# Side-chain changes in an antibody against type III pantothenate kinase

The starting design was an antibody Fv that could not be placed with confidence anywhere on its target, type III pantothenate kinase (CoaX). All structures and effects on binding described here were computed, not measured.

Target sequence: MKLLIDVGNTSLKAKLWQNEQVQACDLNNLPWHAITHVIYACVGRSELLNAILAQAAFNSISCFEAKVTKTLGGLTCAYEHFNNLGIDRWLALIASFTLYPNKACIVVDAGTATTIDVLNCDGQHLGGWILPGLDLMTRSLTQNTQRVFDDENTPFTNQLGINTPNGLKNGALVATIGAINQAKPYLNDKNTQIIFAGGYGSLLQQQFKESIFDPMLVIKGLNYWYELDENSNKL

Starting design: VH: EVQLVQSGAEVKKPGSSVKVSCKASGGTFSSYAISWVRQAPGQGLEWMGRIIPIFGTANYAQKFQGRVTITADESTSTAYMELSSLRSEDTAVYYCARDYYDSSGYYLDYWGQGTLVTVSS VL: NFMLTQPHSVSESPGKTVTISCTRSSGSIASNYVQWYQQRPGSAPTTVIYEDNQRPSGVPDRFSGSIDSSSNSASLTISGLKTEDEADYYCQSYDSSNHYVVFGGGTKLTVL

Co-folded model of the target and the binder:
């Protein structure tokens, strides 16, 4: 089995991969004797990641760090300076390309930031957008204006607000929906798949018929990255 | 800031054991490795071993294999080094250090103040 | 399973440049990162160079590290030598086969 690790700015997510499925794991009780590979992505320093890599080395387990490349297995990165694309965005594209072959995709990761990436049916990444995430949109106004306030019990909806918390929350959601809708004209394919990931991915998915929420999209991307990268290196 | 505070100096007789503590503050104790390094009077640095507390994995230098035991207690953020069957040549200052690993090696970035262990009859 | 060999002592005048060598006995010096530690009498060691040539925050830029694959050695260079640089210096590397930390024998730097 493989150990898949996604290190963000504030947290580390770890999962096992076996039988083409993502499985939960407990870092305090990892089956080191059964782990054959450690595949990871890291956007910063993590003492916990370093401990995991040290343990893997002690057990003679190979470790592989995912990197952005201009091309991978038929997928092409839109960025001229491809190293400037976030690794999490690249992994989400890899997963979408692999899971939905021959489909145009709009890939939305709704975390601390909301990222929107456009992938055509030929595997060409066309580019994308970075927006503040829903919480960051609301905080930017409450922290930088005197009369805008929040109520943490007020939900995000797509309705007009008739009080300040509703106006704030619903405005953030509507702006995000609008940005996603503006991605559609870049694809001339009626068979476009919209894919949501991240903490607000389920909420956004509910706003789009026939869309998919995949909370493990980036983690699956790590596994597919490894499979595609290994095949390229064997040639 | 990571800080490592060690237990006080000890005087021991040959054949006995010593257990030195190393209490960590700052950072997340379970998330980093601790090494033990000793230095005999007028001599160089000698690595004894390491523990990775979250996994309970200890690794010892061959010279100390069978005489050294390194442990950790996550609830108190404390690492321990126990050396048995003490001899006069075990007289040294014993340091703990935070042990940073990457794929190309280990880097000891924070050191404890040292603990003098004297073995005499 | 390798040793790191340093000169026992080096000396130089204030304002001059000194270089301390660290030679690996078997395998390539370039296979694993080399660190350098400074130790004053009665004190714990402190890092002056990590990952071959990187300086921790607070270490003056007159400290530099380098690797020479042809001589299979690492070097610590201290330019603009000051009396406060008088200390023992240790190189350190990693034995990836046995997972050991390996120290050099140490070099006493005297500033005359």
């Amino acid at each position: 089995m493989k150990l898949l690790i996604d290190v963000g700015n504030t947290s580390l997510k770890a999962k096992l991969w076996q039988n083409e499925q993502v499985q939960a794991c407990d870092l305090n009780n990892l089956p080191w004797h059964a782990i054959t590979h450690v595949i990871y992505a890291c956007v910063g320093r993590s003492e916990l990641l370093n401990a995991i890599l040290a343990q893997a080395a002690f057990n003679s387990i190979s470790c592989f760090e995912a990197k952005v490349t201009k091309t991978l297995g038929g997928l092409t990165c839109a960025y001229e300076h491809f190293n400037n694309l976030g690794i999490d965005r690249w992994l989400a594209l890899i997963a979408s390309f692999t899971l939905y072959p021959n489909k145009a995709c709009i890939v939305v990761d709704a975390g601390t930031a909301t990222t929107i990436d456009v992938l055509n049916c030929d595997g060409q990444h066309l580019g994308g957008w970075i927006l503040p995430g829903l919480d960051l949109m609301t905080r930017s106004l409450t922290q930088n204006t005197q009369r805008v306030f929040d109520d943490e019990n007020t939900p995000f909806t797509n309705q007009l607000g008739i009080n300040t918390p509703n106006g704030l929350k619903n405005g953030a959601l509507v702006a995000t929906i609008g940005a996603i809708n503006q991605a559609k004209p870049y694809l001339n394919d009626k068979n476009t798949q919209i894919i949501f990931a991240g903490g607000y991915g389920s909420l956004l998915q509910q706003q789009f018929k026939e869309s998919i929420f995949d909370p493990m999209l980036v983690i699956k991307g790590l596994n597919y990255w490894y499979e595609l990268d290994e095949n390229s290196n064997k040639l | 800031e990571v800080q490592l505070v060690q237990s006080g100096a000890e005087v021991k007789k040959p054949g006995s054991s010593v257990k030195v503590s190393c209490k960590a503050s700052g950072g997340t104790f379970s998330s980093y490795a601790i090494s033990w390094v000793r230095q005999a009077p007028g001599q160089g640095l000698e690595w004894m071993g390491r523990i990775i507390p979250i996994f309970g994995t200890a690794n010892y230098a061959q010279k100390f294999q069978g005489r050294v035991t390194i442990t950790a207690d996550e609830s108190t953020s404390t690492a321990y080094m126990e050396l048995s069957s003490l001899r006069s040549e075990d007289t040294a200052v014993y340091y703990c250090a935070r042990d940073y690993y990457d794929s190309s090696g280990y880097y000891l970035d924070y050191w404890g103040q040292g603990t003098l262990v004297t073995v005499s009859s | 399973n390798f040793m790191l060999t340093q000169p026992h002592s080096v000396s130089e005048s204030p304002g001059k440049t000194v270089t301390i060598s660290c030679t690996r006995s078997s395998g390539s010096i370039a296979s694993n990162y080399v660190q350098w530690y400074q130790q004053r009498p009665g004190s714990a060691p402190t890092t002056v160079i990590y990952e071959d040539n990187q300086r921790p925050s607070g270490v003056p830029d007159r400290f530099s590290g380098s690797i020479d694959s042809s001589s299979n050695s690492a070097s610590l260079t201290i330019s603009g030598l000051k009396t406060e640089d008088e200390a023992d210096y240790y190189c350190q590397s990693y034995d990836s086969s046995n997972h050991y930390v390996v120290f050099g024998g140490g070099t006493k730097l005297t500033v005359l």

Residues are numbered sequentially along each chain, and the antibody's are marked VH or VL. Each mutant was built from, and compared with, the best design so far, termed the incumbent.

## The CDR-H2 loop

The first mutant changed VH Arg50 to Val, Thr57 to Val and Ala58 to Pro, none of which had assignable contacts. Predicted affinity decreased. The mutant's placement was also uncertain, leaving the loss unexplained.

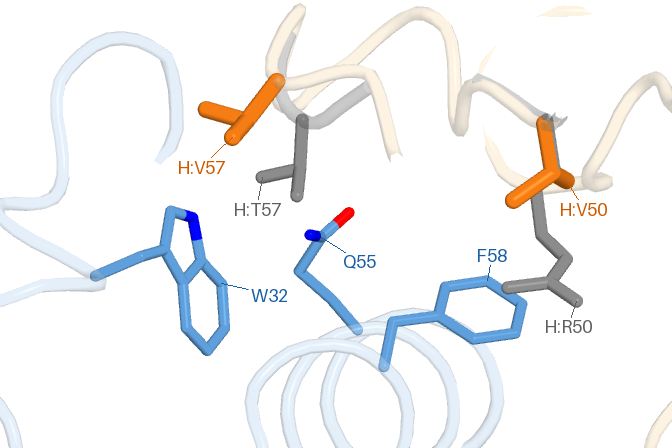
VH Thr57 to Val and Arg50 to Val near target Trp32, Gln55 and Phe58, with the old binder laid onto the new pose (old side chains gray, new orange, target blue). Each close-up shows one of several predicted models, with close polar atoms joined by dashes; the text goes by what most predictions agree on, which may be fewer bonds.

Next, VH Arg50 to Ile was paired with Asn59 to Tyr, again at positions without known partners. The pair was predicted to be deleterious, and no reliable pose emerged to show why.

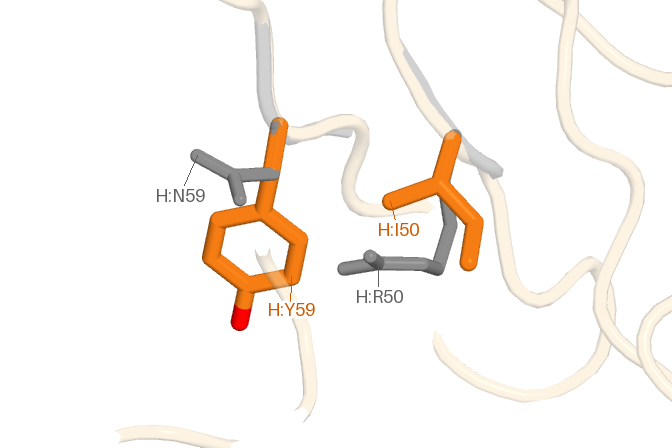
VH Asn59 to Tyr and Arg50 to Ile, with the old binder laid onto the new pose.

VH Thr57 to His, tried alone, put an imidazole ring in place of a small hydroxyl-bearing side chain. Predicted affinity fell, and the binding site remained undefined.

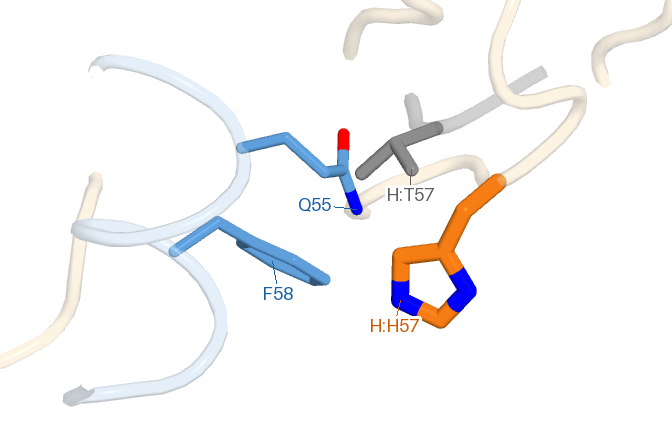
VH Thr57 to His beside target Gln55 and Phe58.

Another mutant of this unplaced loop combined VH Arg50 to Val, Ile54 to Met and Ala58 to Thr. It was predicted to be deleterious and offered no dependable contacts to interpret. The starting design remained the incumbent.

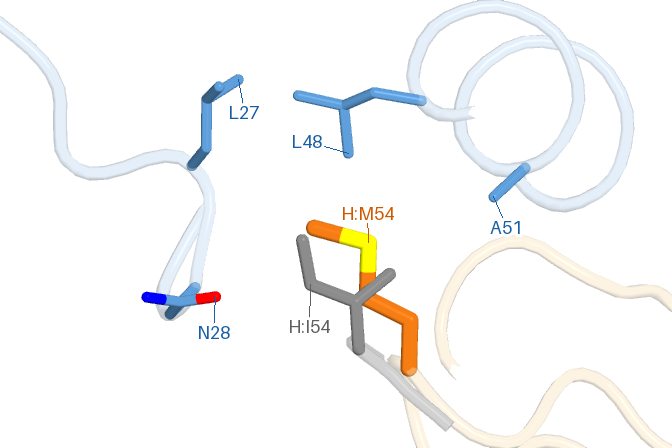
VH Ile54 to Met near target Leu27, Asn28, Leu48 and Ala51.

## CDR-H1 and its neighbouring loops

VH Ser31 to Thr and Ala33 to Val in CDR-H1 were combined with Asp102 to Ser in CDR-H3, all without established contacts. The modelled interface improved greatly, and this mutant became the incumbent. The antibody now settled against a target helix. VH Thr31 hydrogen-bonded to target Glu47 and lay against it and Leu48, VH Val33 covered target Ala51 and Ala54, and VH Ser102 grazed target Tyr40 and Leu53. Valine plausibly filled space above the small alanines, while removing the aspartate may have spared a charge from nonpolar surroundings. No change could be credited alone.

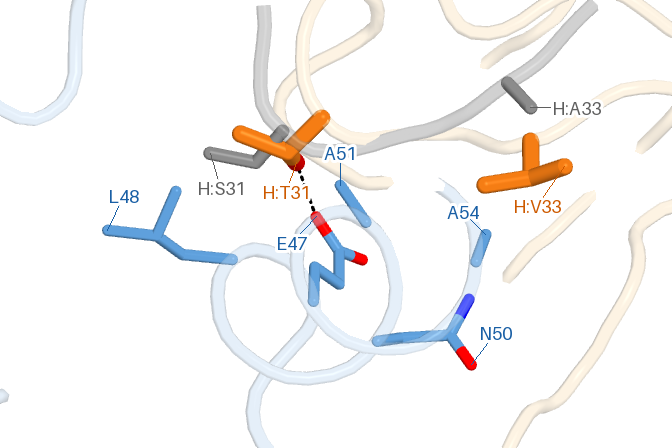
VH Ser31 to Thr and Ala33 to Val facing target Glu47, Leu48, Asn50, Ala51 and Ala54.

The next changes were VH Arg50 to Val, Asp99 to Gly and Tyr106 to Phe. Only VH Asp99 had a steady contact, a backbone hydrogen bond with target Asn50. The combination was predicted to be neutral and was not kept. VH Val50 reached target Phe58, VH Gly99 only brushed target Asn50, and VH Phe106 found no partner. Gains elsewhere, including VH Ile52 against target Phe58, may have balanced losses such as the backbone hydrogen bond between VH Ser103 and target Tyr40.

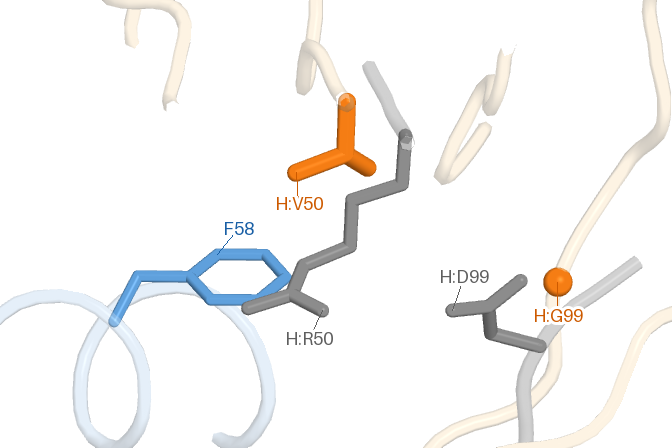
VH Asp99 to Gly and Arg50 to Val, shown with target Phe58.

VH Thr31 to Ser restored the original residue where threonine had bonded to target Glu47 and touched Leu48. Predicted affinity increased slightly, giving a new incumbent. Serine kept only the packing against target Glu47, so the contacts did not explain the gain. The result implied that the earlier large advance came from VH Val33, Ser102 or both.

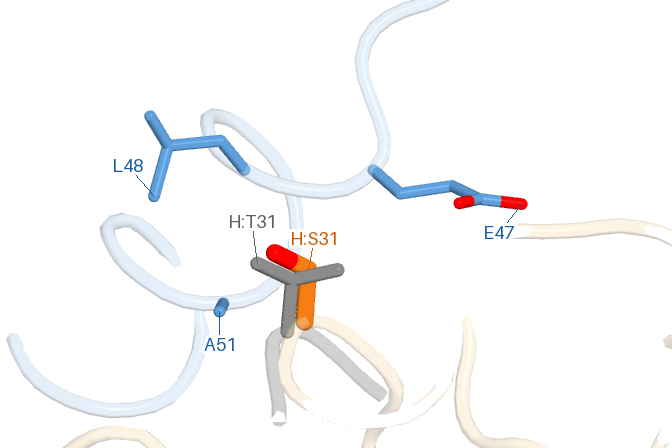
VH Thr31 to Ser near target Glu47, Leu48 and Ala51.

## CDR-H3 and the target's strands

VH Ser103 to Ile was tried with VL Tyr94 to Ile. The serine had lain against target Tyr40, Cys63 and Phe64, with a backbone hydrogen bond to Tyr40, while the VL tyrosine had skimmed target Ala57. The modelled interface deteriorated slightly, and the mutant was dropped. VH Ile103 extended to target Glu65 but lost the hydrogen bond, VL Ile94 made no steady contact, and VH Val33 and Tyr101 gave up packing on the helix. These losses may have outweighed the new contacts.

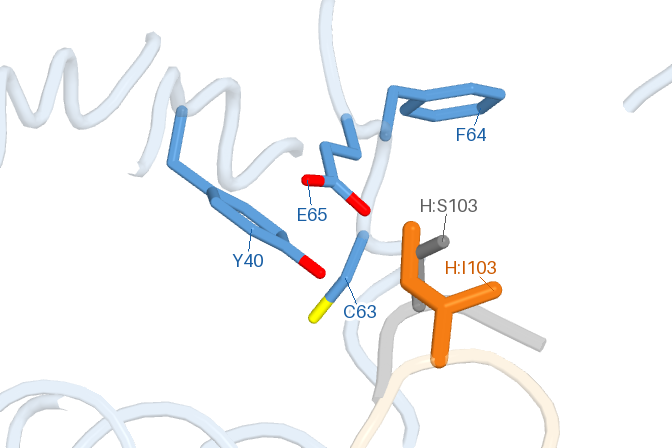
VH Ser103 to Ile against target Tyr40, Cys63, Phe64 and Glu65.

VH Leu108 to Phe enlarged a residue with no lasting target contact. Predicted affinity was essentially unchanged, and the incumbent stood. The ring did not engage the target either. VH Ser31 gained target Leu48 while VH Ser103 lost target Tyr40 and Phe64, suggesting indirect shifts with little net effect.

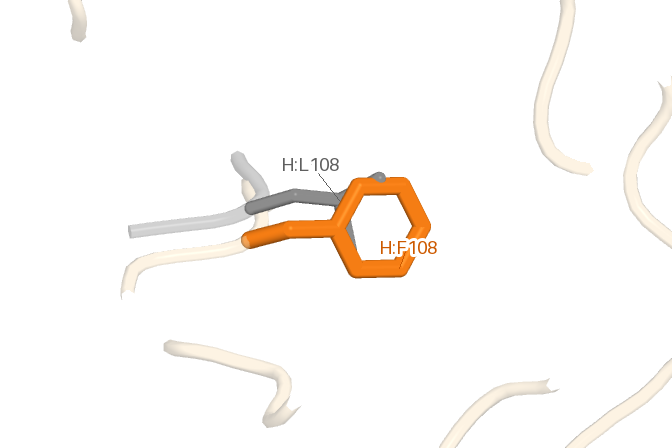
VH Leu108 to Phe, with no target residue close enough to draw.

VH Arg50 to Val was then paired with Ser102 to Asp. The arginine had no steady partner, and the serine lightly touched target Tyr40 and Leu53. Predicted affinity decreased sharply, and both changes were discarded. VH Val50 met target Phe58, but VL His99 lost its hydrogen bond to that residue's backbone, and VH Ser103 left target Phe64. VH Asp102 merely grazed target Leu53. A carboxylate partly stripped of water, with no positive partner, was a plausible cause, although its effect was not isolated.

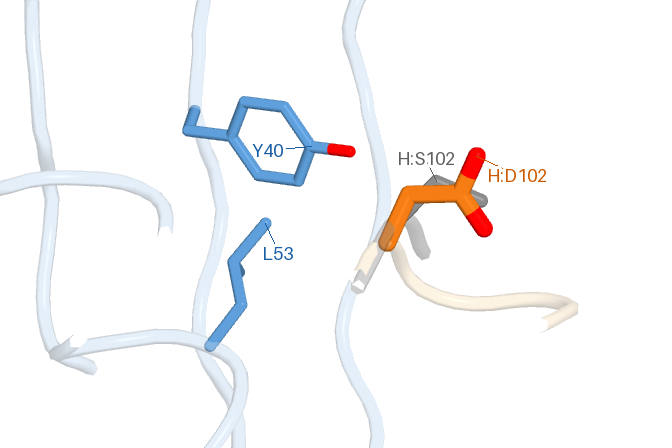
VH Ser102 to Asp near target Tyr40 and Leu53.

Within CDR-H3, VH Ser103 to Arg, Tyr106 to Phe and Leu108 to Phe were made together. Of these residues, only the serine had steadily engaged the target, at Tyr40, Cys63 and Phe64. The set was predicted to be slightly beneficial and was carried forward. VH Phe106 now rested on target Ala54 and Ala57, VH Arg103 made only glancing contacts with target Tyr40, Cys63 and Glu65, and VH Phe108 stayed unengaged. Covering the alanines with a nonpolar ring may have helped, but VH Phe106 had not reached them in its earlier combination, so any benefit probably depended on context.

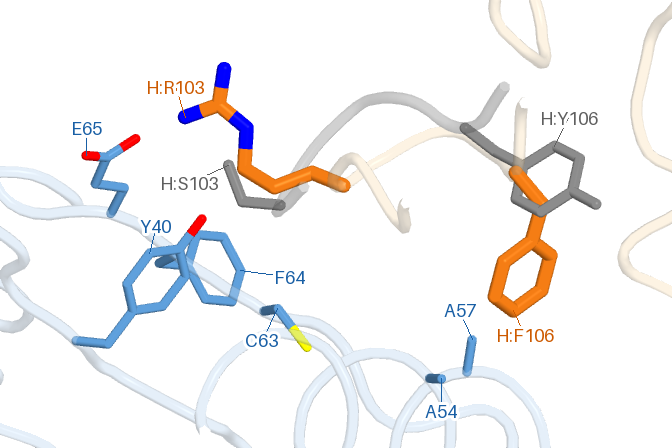
VH Ser103 to Arg and Tyr106 to Phe with target Tyr40, Ala54, Ala57, Cys63, Phe64 and Glu65.

VH Ser102 to Asn altered a residue that by now had no persistent contact. The change was predicted to be neutral and was not adopted. Asparagine likewise lacked a partner. VH Arg103 gained a salt bridge to target Glu65, while VH Tyr101 lost target Ala54, among other shifts. Tolerance of an amide resembling aspartate in size suggested that charge mattered more than bulk here.

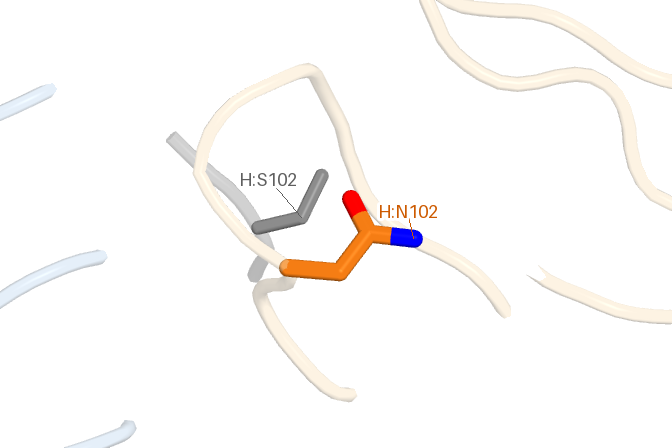
VH Ser102 to Asn, with no target residue within drawing range.

## Along the target helix

VH Val33 to Ala and Asp99 to Gly shortened residues that had, respectively, covered target Ala51 and Ala54 and formed a backbone hydrogen bond with target Asn50. The modelled interface deteriorated, and the incumbent was retained. Neither replacement held a contact, and VH Thr28 and Ser31 lost target Glu47, although VH Ile54 gained target Leu27 and Asn28. Since VH Gly99 had appeared in a neutral mutant, losing the valine's packing seemed the likelier cause, though this was not tested separately.

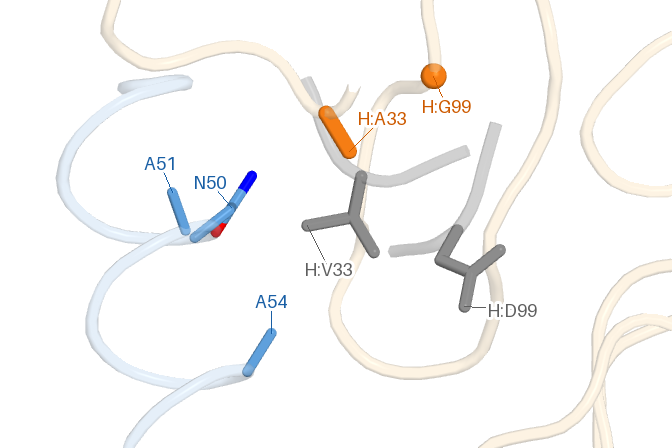
VH Val33 to Ala and Asp99 to Gly opposite target Asn50, Ala51 and Ala54.

VH Arg50 to Val, made alone, replaced a side chain that still had no steady target contact. Predicted affinity decreased, and the change was rejected. VH Val50, Ile52 and Phe106 all gained contact with target Phe58, but VH Thr57 lost it, and VH Ser31 and Val33 parted from target Leu48 and Ala51, respectively. The arginine may have helped position the loops without binding the target itself.

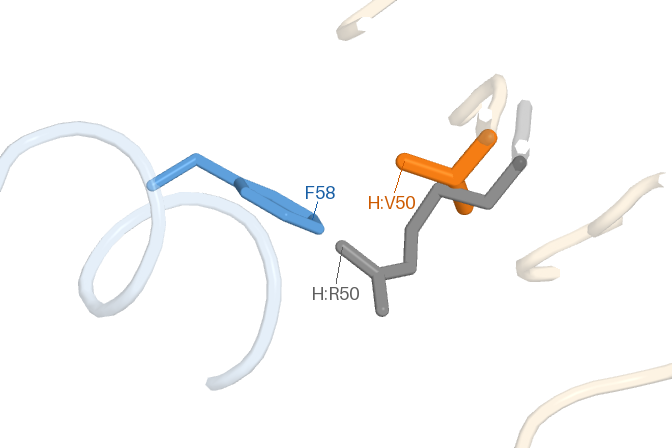
VH Arg50 to Val beside target Phe58.

## The interface as a whole

The best design differed from the start by VH Ala33 to Val, Asp102 to Ser, Ser103 to Arg, Tyr106 to Phe and Leu108 to Phe. Its predicted affinity was far higher, although the interface was modelled with only moderate confidence.

Best design: VH: EVQLVQSGAEVKKPGSSVKVSCKASGGTFSSYVISWVRQAPGQGLEWMGRIIPIFGTANYAQKFQGRVTITADESTSTAYMELSSLRSEDTAVYYCARDYYSRSGFYFDYWGQGTLVTVSS VL: NFMLTQPHSVSESPGKTVTISCTRSSGSIASNYVQWYQQRPGSAPTTVIYEDNQRPSGVPDRFSGSIDSSSNSASLTISGLKTEDEADYYCQSYDSSNHYVVFGGGTKLTVL

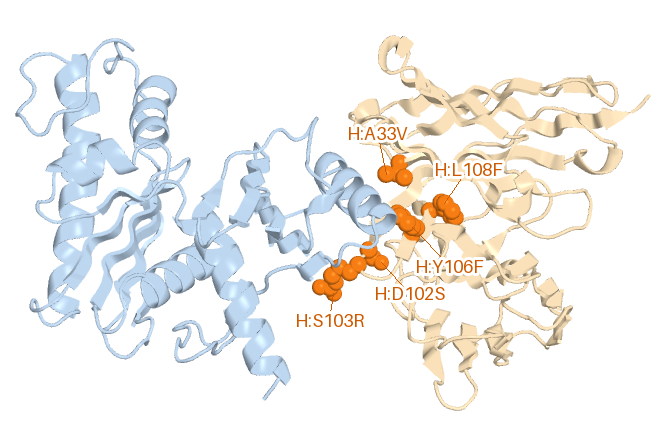
The whole complex, with the target in pale blue, the binder in pale orange and side chains differing from the start as orange spheres.

The predictions favored nonpolar cover of the target's helical face from Ala51 to Phe58, supplied by a compact branched residue at VH 33, together with VH Ile52 and the rings of VH Phe55, Tyr101 and Phe106. Polar contacts bordered this patch. VH Arg98 and Asp109 formed salt bridges with target Glu47 and Arg45, respectively, while hydrogen bonds joined VH Asp99 and Tyr101 to target Asn50, VH Thr57 to target Gln55, and VL His99 to the backbone of target Phe58. Many of these positions were never varied, so their roles rested on the model alone.

The predictions also favored serine slightly over threonine at VH 31, a small uncharged residue at VH 102 and retention of VH Arg50. They argued against a carboxylate at VH 102, and against trading established helix contacts for extra hydrophobic packing elsewhere.